User: What chemical problem does this site on the Puccinia cutinase pose for a small binder?

Expert: The site is built mostly from loops, and it mixes methionines, isoleucines and tyrosines with polar groups and an acidic side chain. A binder has to cover the greasy parts without stranding a polar group or crowding like charges together. All structures and binding effects discussed here are computed estimates that no experiment has checked.

User: The target sequence is: MAYTSMAKDIISVVPGGVLHDIVYSSSAEYMRTPKEGAQSGLKYLKEQVKNCPKMVFVLMGYSKGAMVVTQILASKELPAGKVVAVVLFGNPYYQAGLPQNKCSAKTGKGIATNNAMMVAAPQVYVPLIWDCCNTGDMICFGGTNMGPHLQYGSKKDDAKTFIISKLKPALAKGKSGGRKDTSK

The starting design, a 71-residue minibinder, is: MEFLKSFIHKNKNGKDLEYRLVKYPNFGYWVGYYKPDGKLKMVPFDAEEQEDGSKILTPLQDFEDMKIKIQ

A model of the two together, with the target as the first chain:
Amino acid sequence: MAYTSMAKDIISVVPGGVLHDIVYSSSAEYMRTPKEGAQSGLKYLKEQVKNCPKMVFVLMGYSKGAMVVTQILASKELPAGKVVAVVLFGNPYYQAGLPQNKCSAKTGKGIATNNAMMVAAPQVYVPLIWDCCNTGDMICFGGTNMGPHLQYGSKKDDAKTFIISKLKPALAKGKSGGRKDTSK
Amino acid sequence: MEFLKSFIHKNKNGKDLEYRLVKYPNFGYWVGYYKPDGKLKMVPFDAEEQEDGSKILTPLQDFEDMKIKIQ
């Protein structure tokens, strides 16, 4: 997922941001590796908050990376008030009918919505989440064609607009050092 | 998409169906099959690597009692 172009455009409008990629295994394993990614991302977030208490974060996740981001949001270790925007594409936790939902999918549910796998973001984050699922996506919708899961490039402008709408007010409150975590 | 193998398995209704194991780069292992009504179904499988380097694949969803070993 090409988050670099989004981050560059956001930084041109809201200077001072840094892009950080969370590293985790891209294996076919879905039960353990998102947890490892979330632990890595949380460690980074906590270190950045310690070094710069006014830093705020935008979290971005695609496919398994959306699981990583969601698990970060659900962690009790996440410092309150630091994440100001979340954008998700092709989210394995997607459920139709939720207020954070965006894009074309009005039905369906993701591959990780069963009781053993499901993780939900706490309600406090719902206004900060832009959760985008294309109809027919094998991962977030329950479709049979991988094609829709590979076609989120056309949604990047809408996601960018959402991020800026949340980031600008958060920085105006005296918070400094715009920041960006991406999860892949 | 990489096709890995096809096989016959007796489903919960007692009917033999043909299943196809495929791998999508970066998106894991899936079993595809046509239901009796002709519609395609794709089921995601989780992969657990064994000590000898083989993998045991098990369904991520409610599905047939199916475990698949691959190298």

Each trial changes the binder and is compared with the parent, the best design so far. What does Asp46Ser do?

Expert: The predicted effect is neutral. It removes a negative charge from the binder's fourth strand, but neither the starting design nor the variant docks reliably, so there are no contacts to compare. The starting design remains the parent.

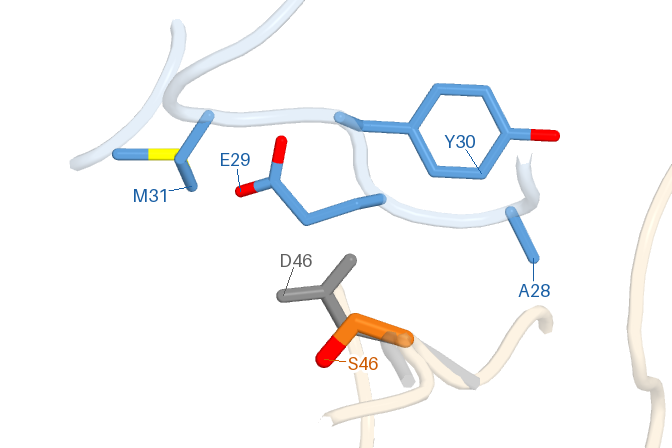
Asp46Ser near target Ala28, Glu29, Tyr30 and Met31, with the old side chain gray, the new one orange and target residues blue. Each close-up shows one of several predicted models, with close polar atoms joined by dashes; the discussion ignores those that don't recur across predictions.

User: What about Leu40Thr, on the same strand?

Expert: Predicted binding is about the same. The smaller, more polar threonine rests against target Thr144, whereas the leucine has no dependable placement. That contact brings no overall advantage, and Leu40 stays.

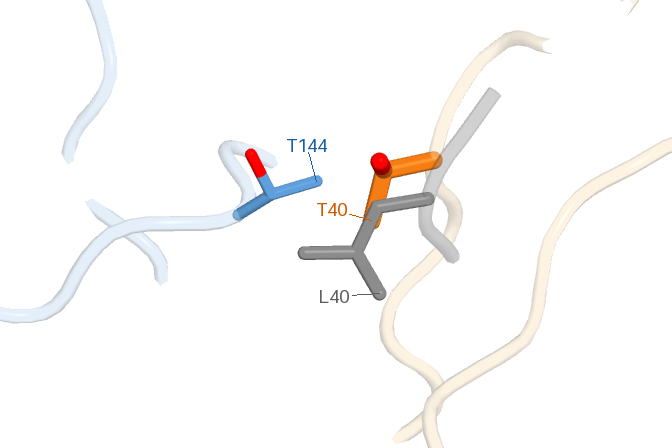
Leu40Thr beside target Thr144.

User: And Gly28Ser, in the third strand?

Expert: The modelled interaction gets weaker. Serine adds a small polar side chain and restricts the backbone, but with neither version settled on the target, contacts cannot explain the decline. The change is dropped.

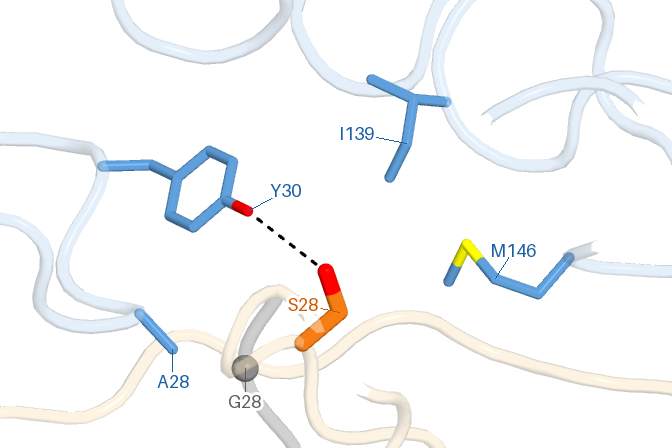
Gly28Ser with target Ala28, Tyr30, Ile139 and Met146.

User: How does Tyr24Leu fare in the second strand?

Expert: It is predicted to diminish binding. A flat ring with a hydroxyl gives way to a branched hydrocarbon, and the binder's placement remains uncertain. The cause is unclear, and the parent keeps its tyrosine.

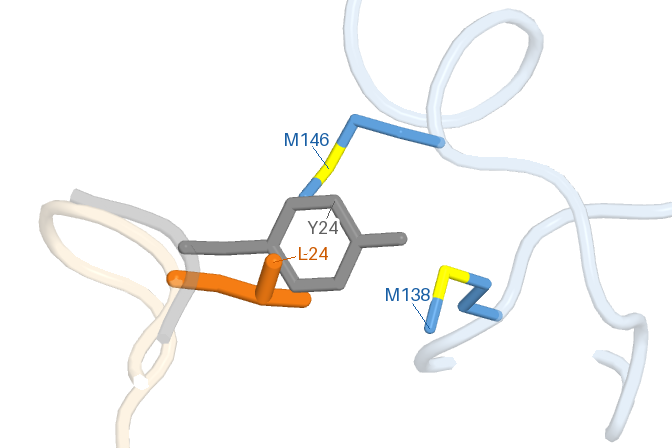
Tyr24Leu near target Met138 and Met146.

User: What happens with Tyr24Lys + Phe27Ile?

Expert: The predicted effect is negative. The pair removes aromatic rings from the second and third strands and adds a positive charge. There is no trustworthy complex before or after, and the two changes cannot be judged separately. Neither is kept.

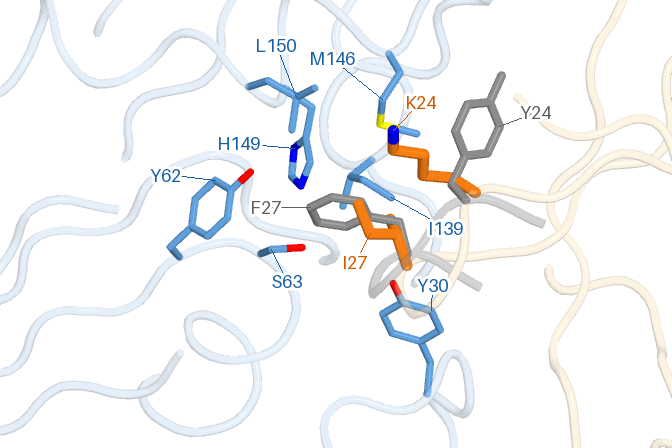
Tyr24Lys + Phe27Ile among target Tyr30, Tyr62, Met146, His149 and Leu150.

User: What does Lys41Tyr do in the fourth strand?

Expert: This variant is predicted to bind more weakly. It trades a flexible, charged side chain for an aromatic one, and still finds no definite position on the target. Contacts offer no explanation, and the starting design is still the parent.

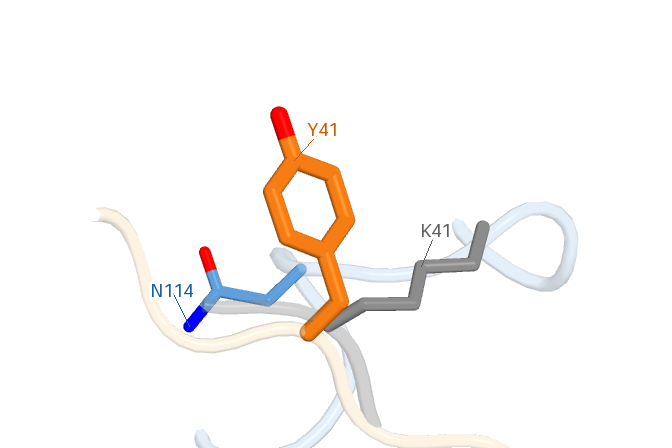
Lys41Tyr near target Asn114, with the old binder laid onto the new pose.

User: What about Gly28Ala + Ala47Met?

Expert: The modelled interaction gets much stronger, and this becomes the parent. The binder now has a well-defined position. Its Met47, on the fourth strand, lies against target Ala28 and Glu29, while its own Ala28 only grazes target Ala28 and Tyr30. Methionine may supply nonpolar reach that alanine lacks, and replacing glycine may steady the third strand. The changes arrive together, so neither can take the credit alone.

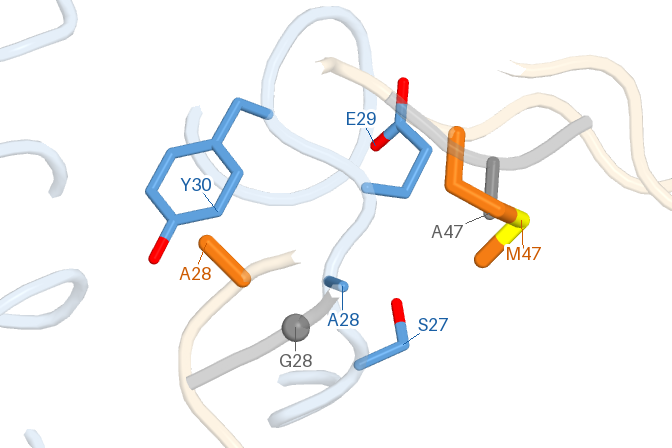
Gly28Ala + Ala47Met beside target Ser27, Ala28, Glu29 and Tyr30.

User: What comes of Gln61His, in a binder loop?

Expert: The predicted effect is negative, so Gln61 stays. Glutamine has no lasting contact with the target, while histidine makes a hydrogen bond to the backbone of target Ile111. The contacts do not account for the loss, though in general a new hydrogen bond need not repay the cost of displacing water and holding a side chain still.

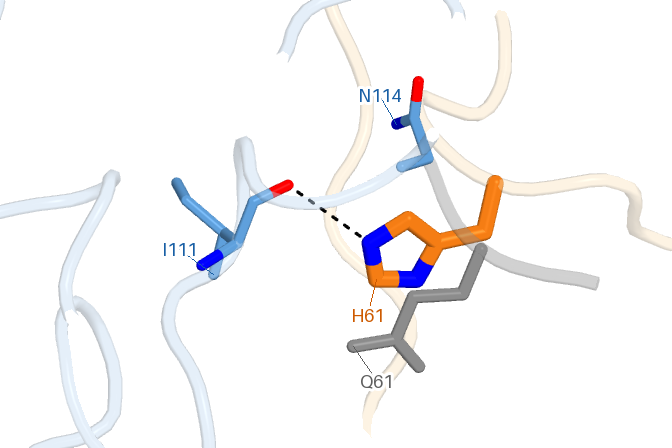
Gln61His near target Ile111 and Asn114.

User: And Tyr24Trp + Phe27Gly?

Expert: The pair is predicted to diminish binding sharply and is discarded. In the parent, binder Tyr24 leans on target Met138 and Met146. Binder Phe27 nestles among target Tyr62, Ser63, Met146, His149 and Leu150, and its backbone forms a hydrogen bond with target Tyr30. The variant no longer docks reliably. Glycine would leave the ring's space empty, but a bulky tryptophan could also interfere, and this trial cannot separate the two.

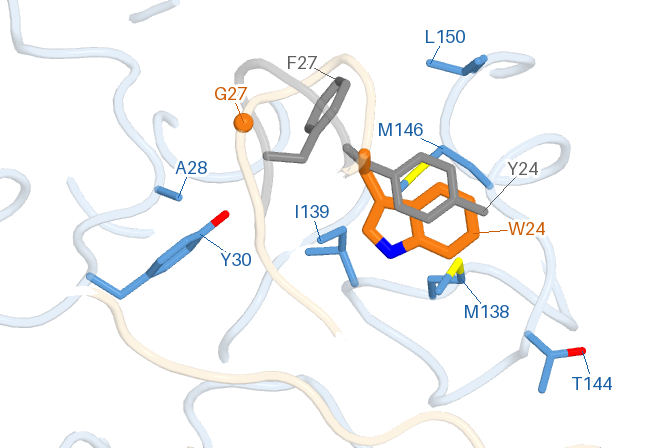
Tyr24Trp + Phe27Gly with target Tyr30, Met138, Met146 and Leu150, the variant laid onto the earlier design's pose.

User: How does Leu40Phe compare with the parent?

Expert: It is predicted to bind far more weakly, and Leu40 is retained. Leucine sits against target Thr144, while phenylalanine leaves the whole placement uncertain. Since the smaller threonine is neutral in the starting design, a plausible reading is that this spot has little room for a large, rigid ring.

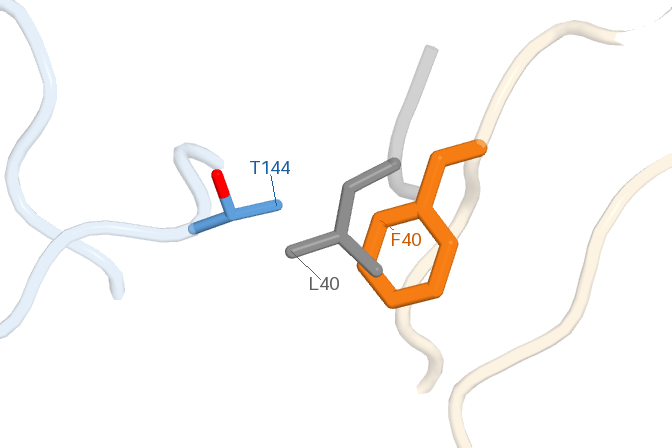
Leu40Phe beside target Thr144.

User: What does Met47Lys do?

Expert: The predicted effect is strongly negative. Binder Met47 covers target Ala28 and Glu29, and with lysine the defined binding position is lost. Lysine might look like a natural partner for the glutamate, but this position seems to suit an uncharged side chain, perhaps because a charge is costly to pull out of water. Met47 stays.

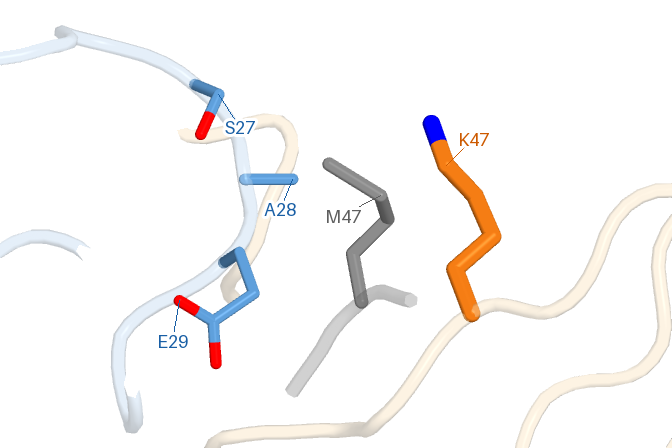
Met47Lys near target Ser27, Ala28 and Glu29.

User: What about Asp46Asn, next door?

Expert: It is predicted to boost binding and joins the parent. Binder Asp46 makes a hydrogen bond to the backbone of target Tyr30, but sits close to the like charge of target Glu29. Asparagine keeps the bond and a similar shape while shedding the charge, which probably relieves repulsion. Binder Met47 also gains a backbone-to-backbone hydrogen bond with target Ala28, although binder Glu48 now approaches target Glu29. Serine removes the charge too, but its neutral result comes from a design without a settled position.

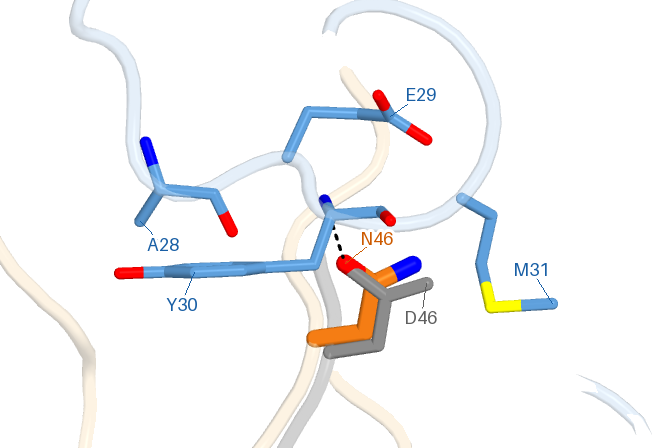
Asp46Asn beside target Ala28, Glu29, Tyr30 and Met31.

User: How does Pro36Asp, in a binder loop, turn out?

Expert: The modelled interaction gets weaker, so the proline stays. Neither residue holds a contact with the target, yet the third strand's contacts shift. Binder Phe27 loses its backbone hydrogen bond to target Tyr30 and its contact with target Ser63. Binder Ala28 picks up a backbone bond to target Tyr30 and touches target Ser27, while binder Tyr29 moves from target Ala28 to Ile139. Proline's rigidity may help position the strand from a distance.

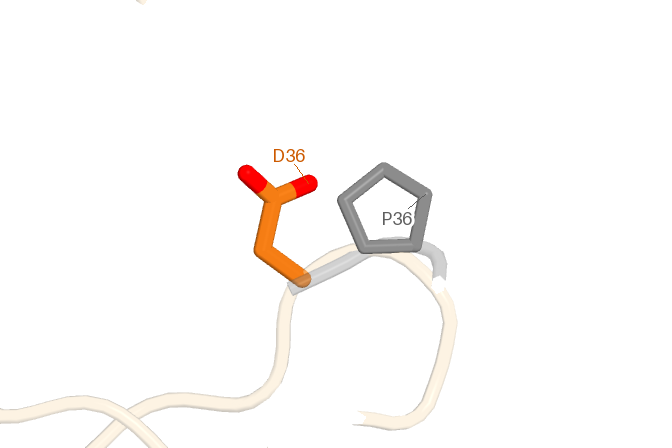
Pro36Asp, with the old binder laid onto the new pose and no target residue close enough to be drawn.

User: And Met42Glu, in the fourth strand?

Expert: Predicted binding is much weaker, and the parent is unchanged. Binder Met42 lies across target Met138 and Thr144, whereas the glutamate variant has no dependable placement. Neither target residue offers a positive charge, so the likely problem is a carboxylate losing water without gaining a partner.

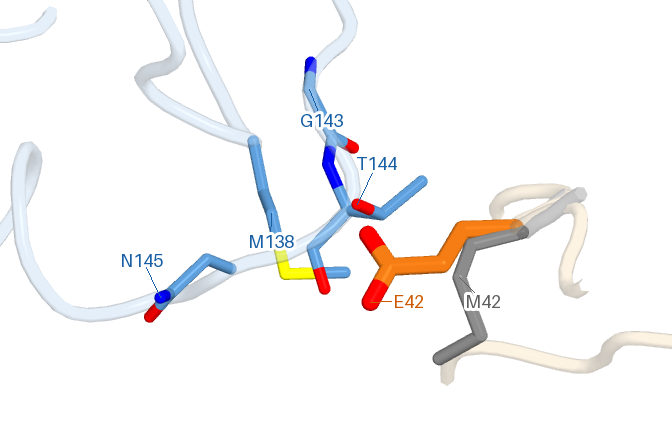
Met42Glu near target Met138, Gly143, Thr144 and Asn145, with the variant laid onto the earlier design's pose.

User: What is the effect of Leu60Ile?

Expert: It is predicted to diminish binding and is not carried forward. In this binder loop, leucine touches target Met117 and makes a backbone hydrogen bond to target Asn114. Isoleucine keeps both and also touches target Tyr30, so the contacts do not explain the result. Branching closer to the backbone may suit the loop less well.

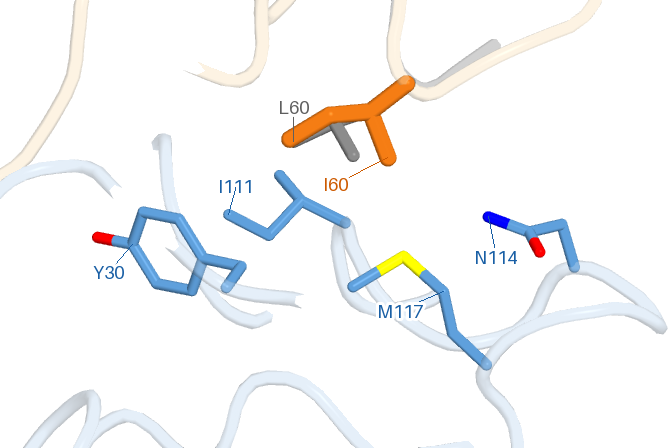
Leu60Ile among target Tyr30, Ile111, Asn114 and Met117.

User: What happens with Tyr24Met?

Expert: This design is predicted to bind more tightly and becomes the parent. Methionine keeps the tyrosine's contacts with target Met138 and Met146 and also reaches target Ile139 and His149. Binder Met1 now meets target Met138 and Met146, and binder Pro25 touches target Met146, while binder Phe27 lets go of it. A flexible, unbranched, nonpolar chain probably adapts well to this patch. Greasiness alone seems insufficient, given leucine's negative result, though that comes from the starting design.

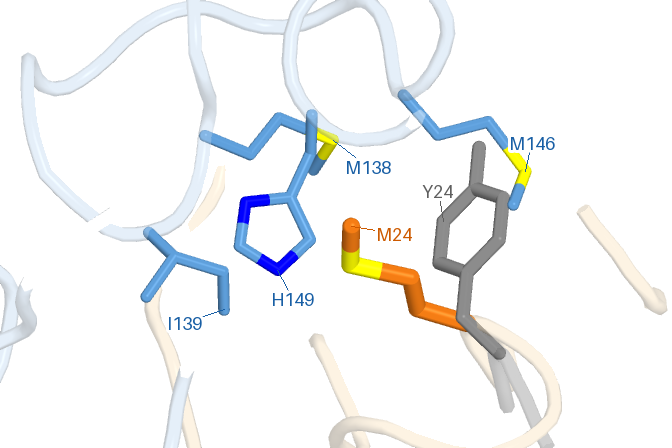
Tyr24Met with target Met138, Ile139, Met146 and His149.

User: What does Tyr29Val do in the third strand?

Expert: The modelled interaction gets far weaker, so Tyr29 is kept. Both side chains touch target Ala28, and the differences lie elsewhere. Binder Pro25 loses target Met146, binder Leu60 loses target Met31, and binder Asn46 loses a hydrogen bond that it makes to target Glu29 in the parent. A new salt bridge from binder Glu48 to target Arg32 does not make up the difference. The ring may brace the binder in a way that the smaller valine cannot.

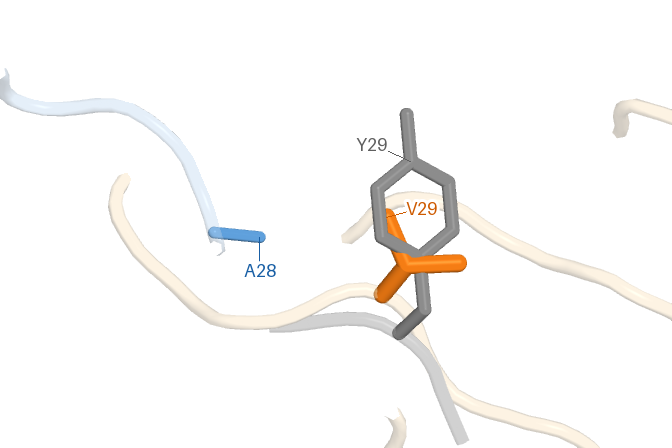
Tyr29Val beside target Ala28.

User: And Pro36Asp + Gln61His?

Expert: The predicted effect is strongly negative, and neither change is kept. The parent's Pro36 and Gln61 have no persistent target contacts, yet the variant loses its defined position. Each change is unfavorable alone on an earlier parent, so their costs may compound, but direct contacts do not show how.

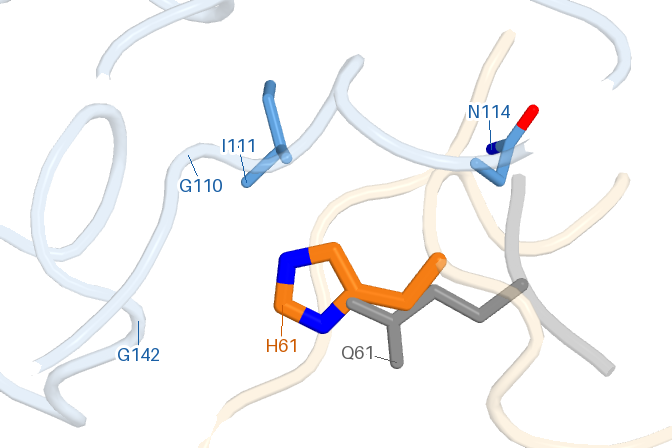
Gln61His near target Gly110, Ile111, Asn114 and Gly142.

User: Which design comes out best overall?

Expert: The one carrying Tyr24Met + Gly28Ala + Asp46Asn + Ala47Met. It is predicted to bind far more tightly than the starting design, and its interface is modelled with confidence.

Its sequence is: MEFLKSFIHKNKNGKDLEYRLVKMPNFAYWVGYYKPDGKLKMVPFNMEEQEDGSKILTPLQDFEDMKIKIQ

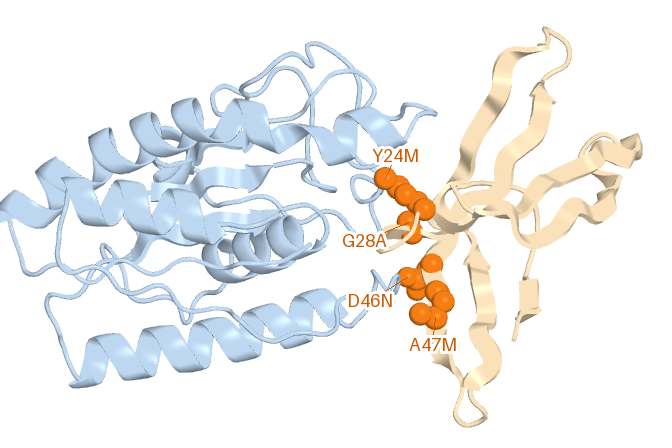
The whole final complex, with the target pale blue, the binder pale orange and the side chains that differ from the start as orange spheres.

User: So what does this target want from a binder?

Expert: The predictions favor broad nonpolar coverage, chiefly from the binder's strands. Flexible Met24 suits target Met138, Ile139, Met146 and His149, supported by binder Met1 and Pro25. The ring of binder Phe27 sits among target Tyr62, Ser63, His149 and Leu150, though it is never changed alone. Binder Met42 and a modestly sized Leu40 cover target Thr144, while binder Trp30 and Pro44, both untested, meet target Ile111.

Around target Ala28, Glu29 and Tyr30, the predictions favor uncharged side chains: binder Asn46 for hydrogen bonding and Met47, introduced with binder Ala28, for nonpolar contact. Binder Leu60 adds contact with target Tyr30, Met31 and Met117 and a backbone bond to target Asn114. Binder Tyr29 and Pro36 appear to support the arrangement.

The predictions argue against charge at binder positions 42 and 47, an acid at 46, a bulky ring at 40, valine at 29, aspartate at 36, isoleucine at 60 and histidine at 61. They favor side chains that preserve the fit of the whole interface over ones that merely add a local contact.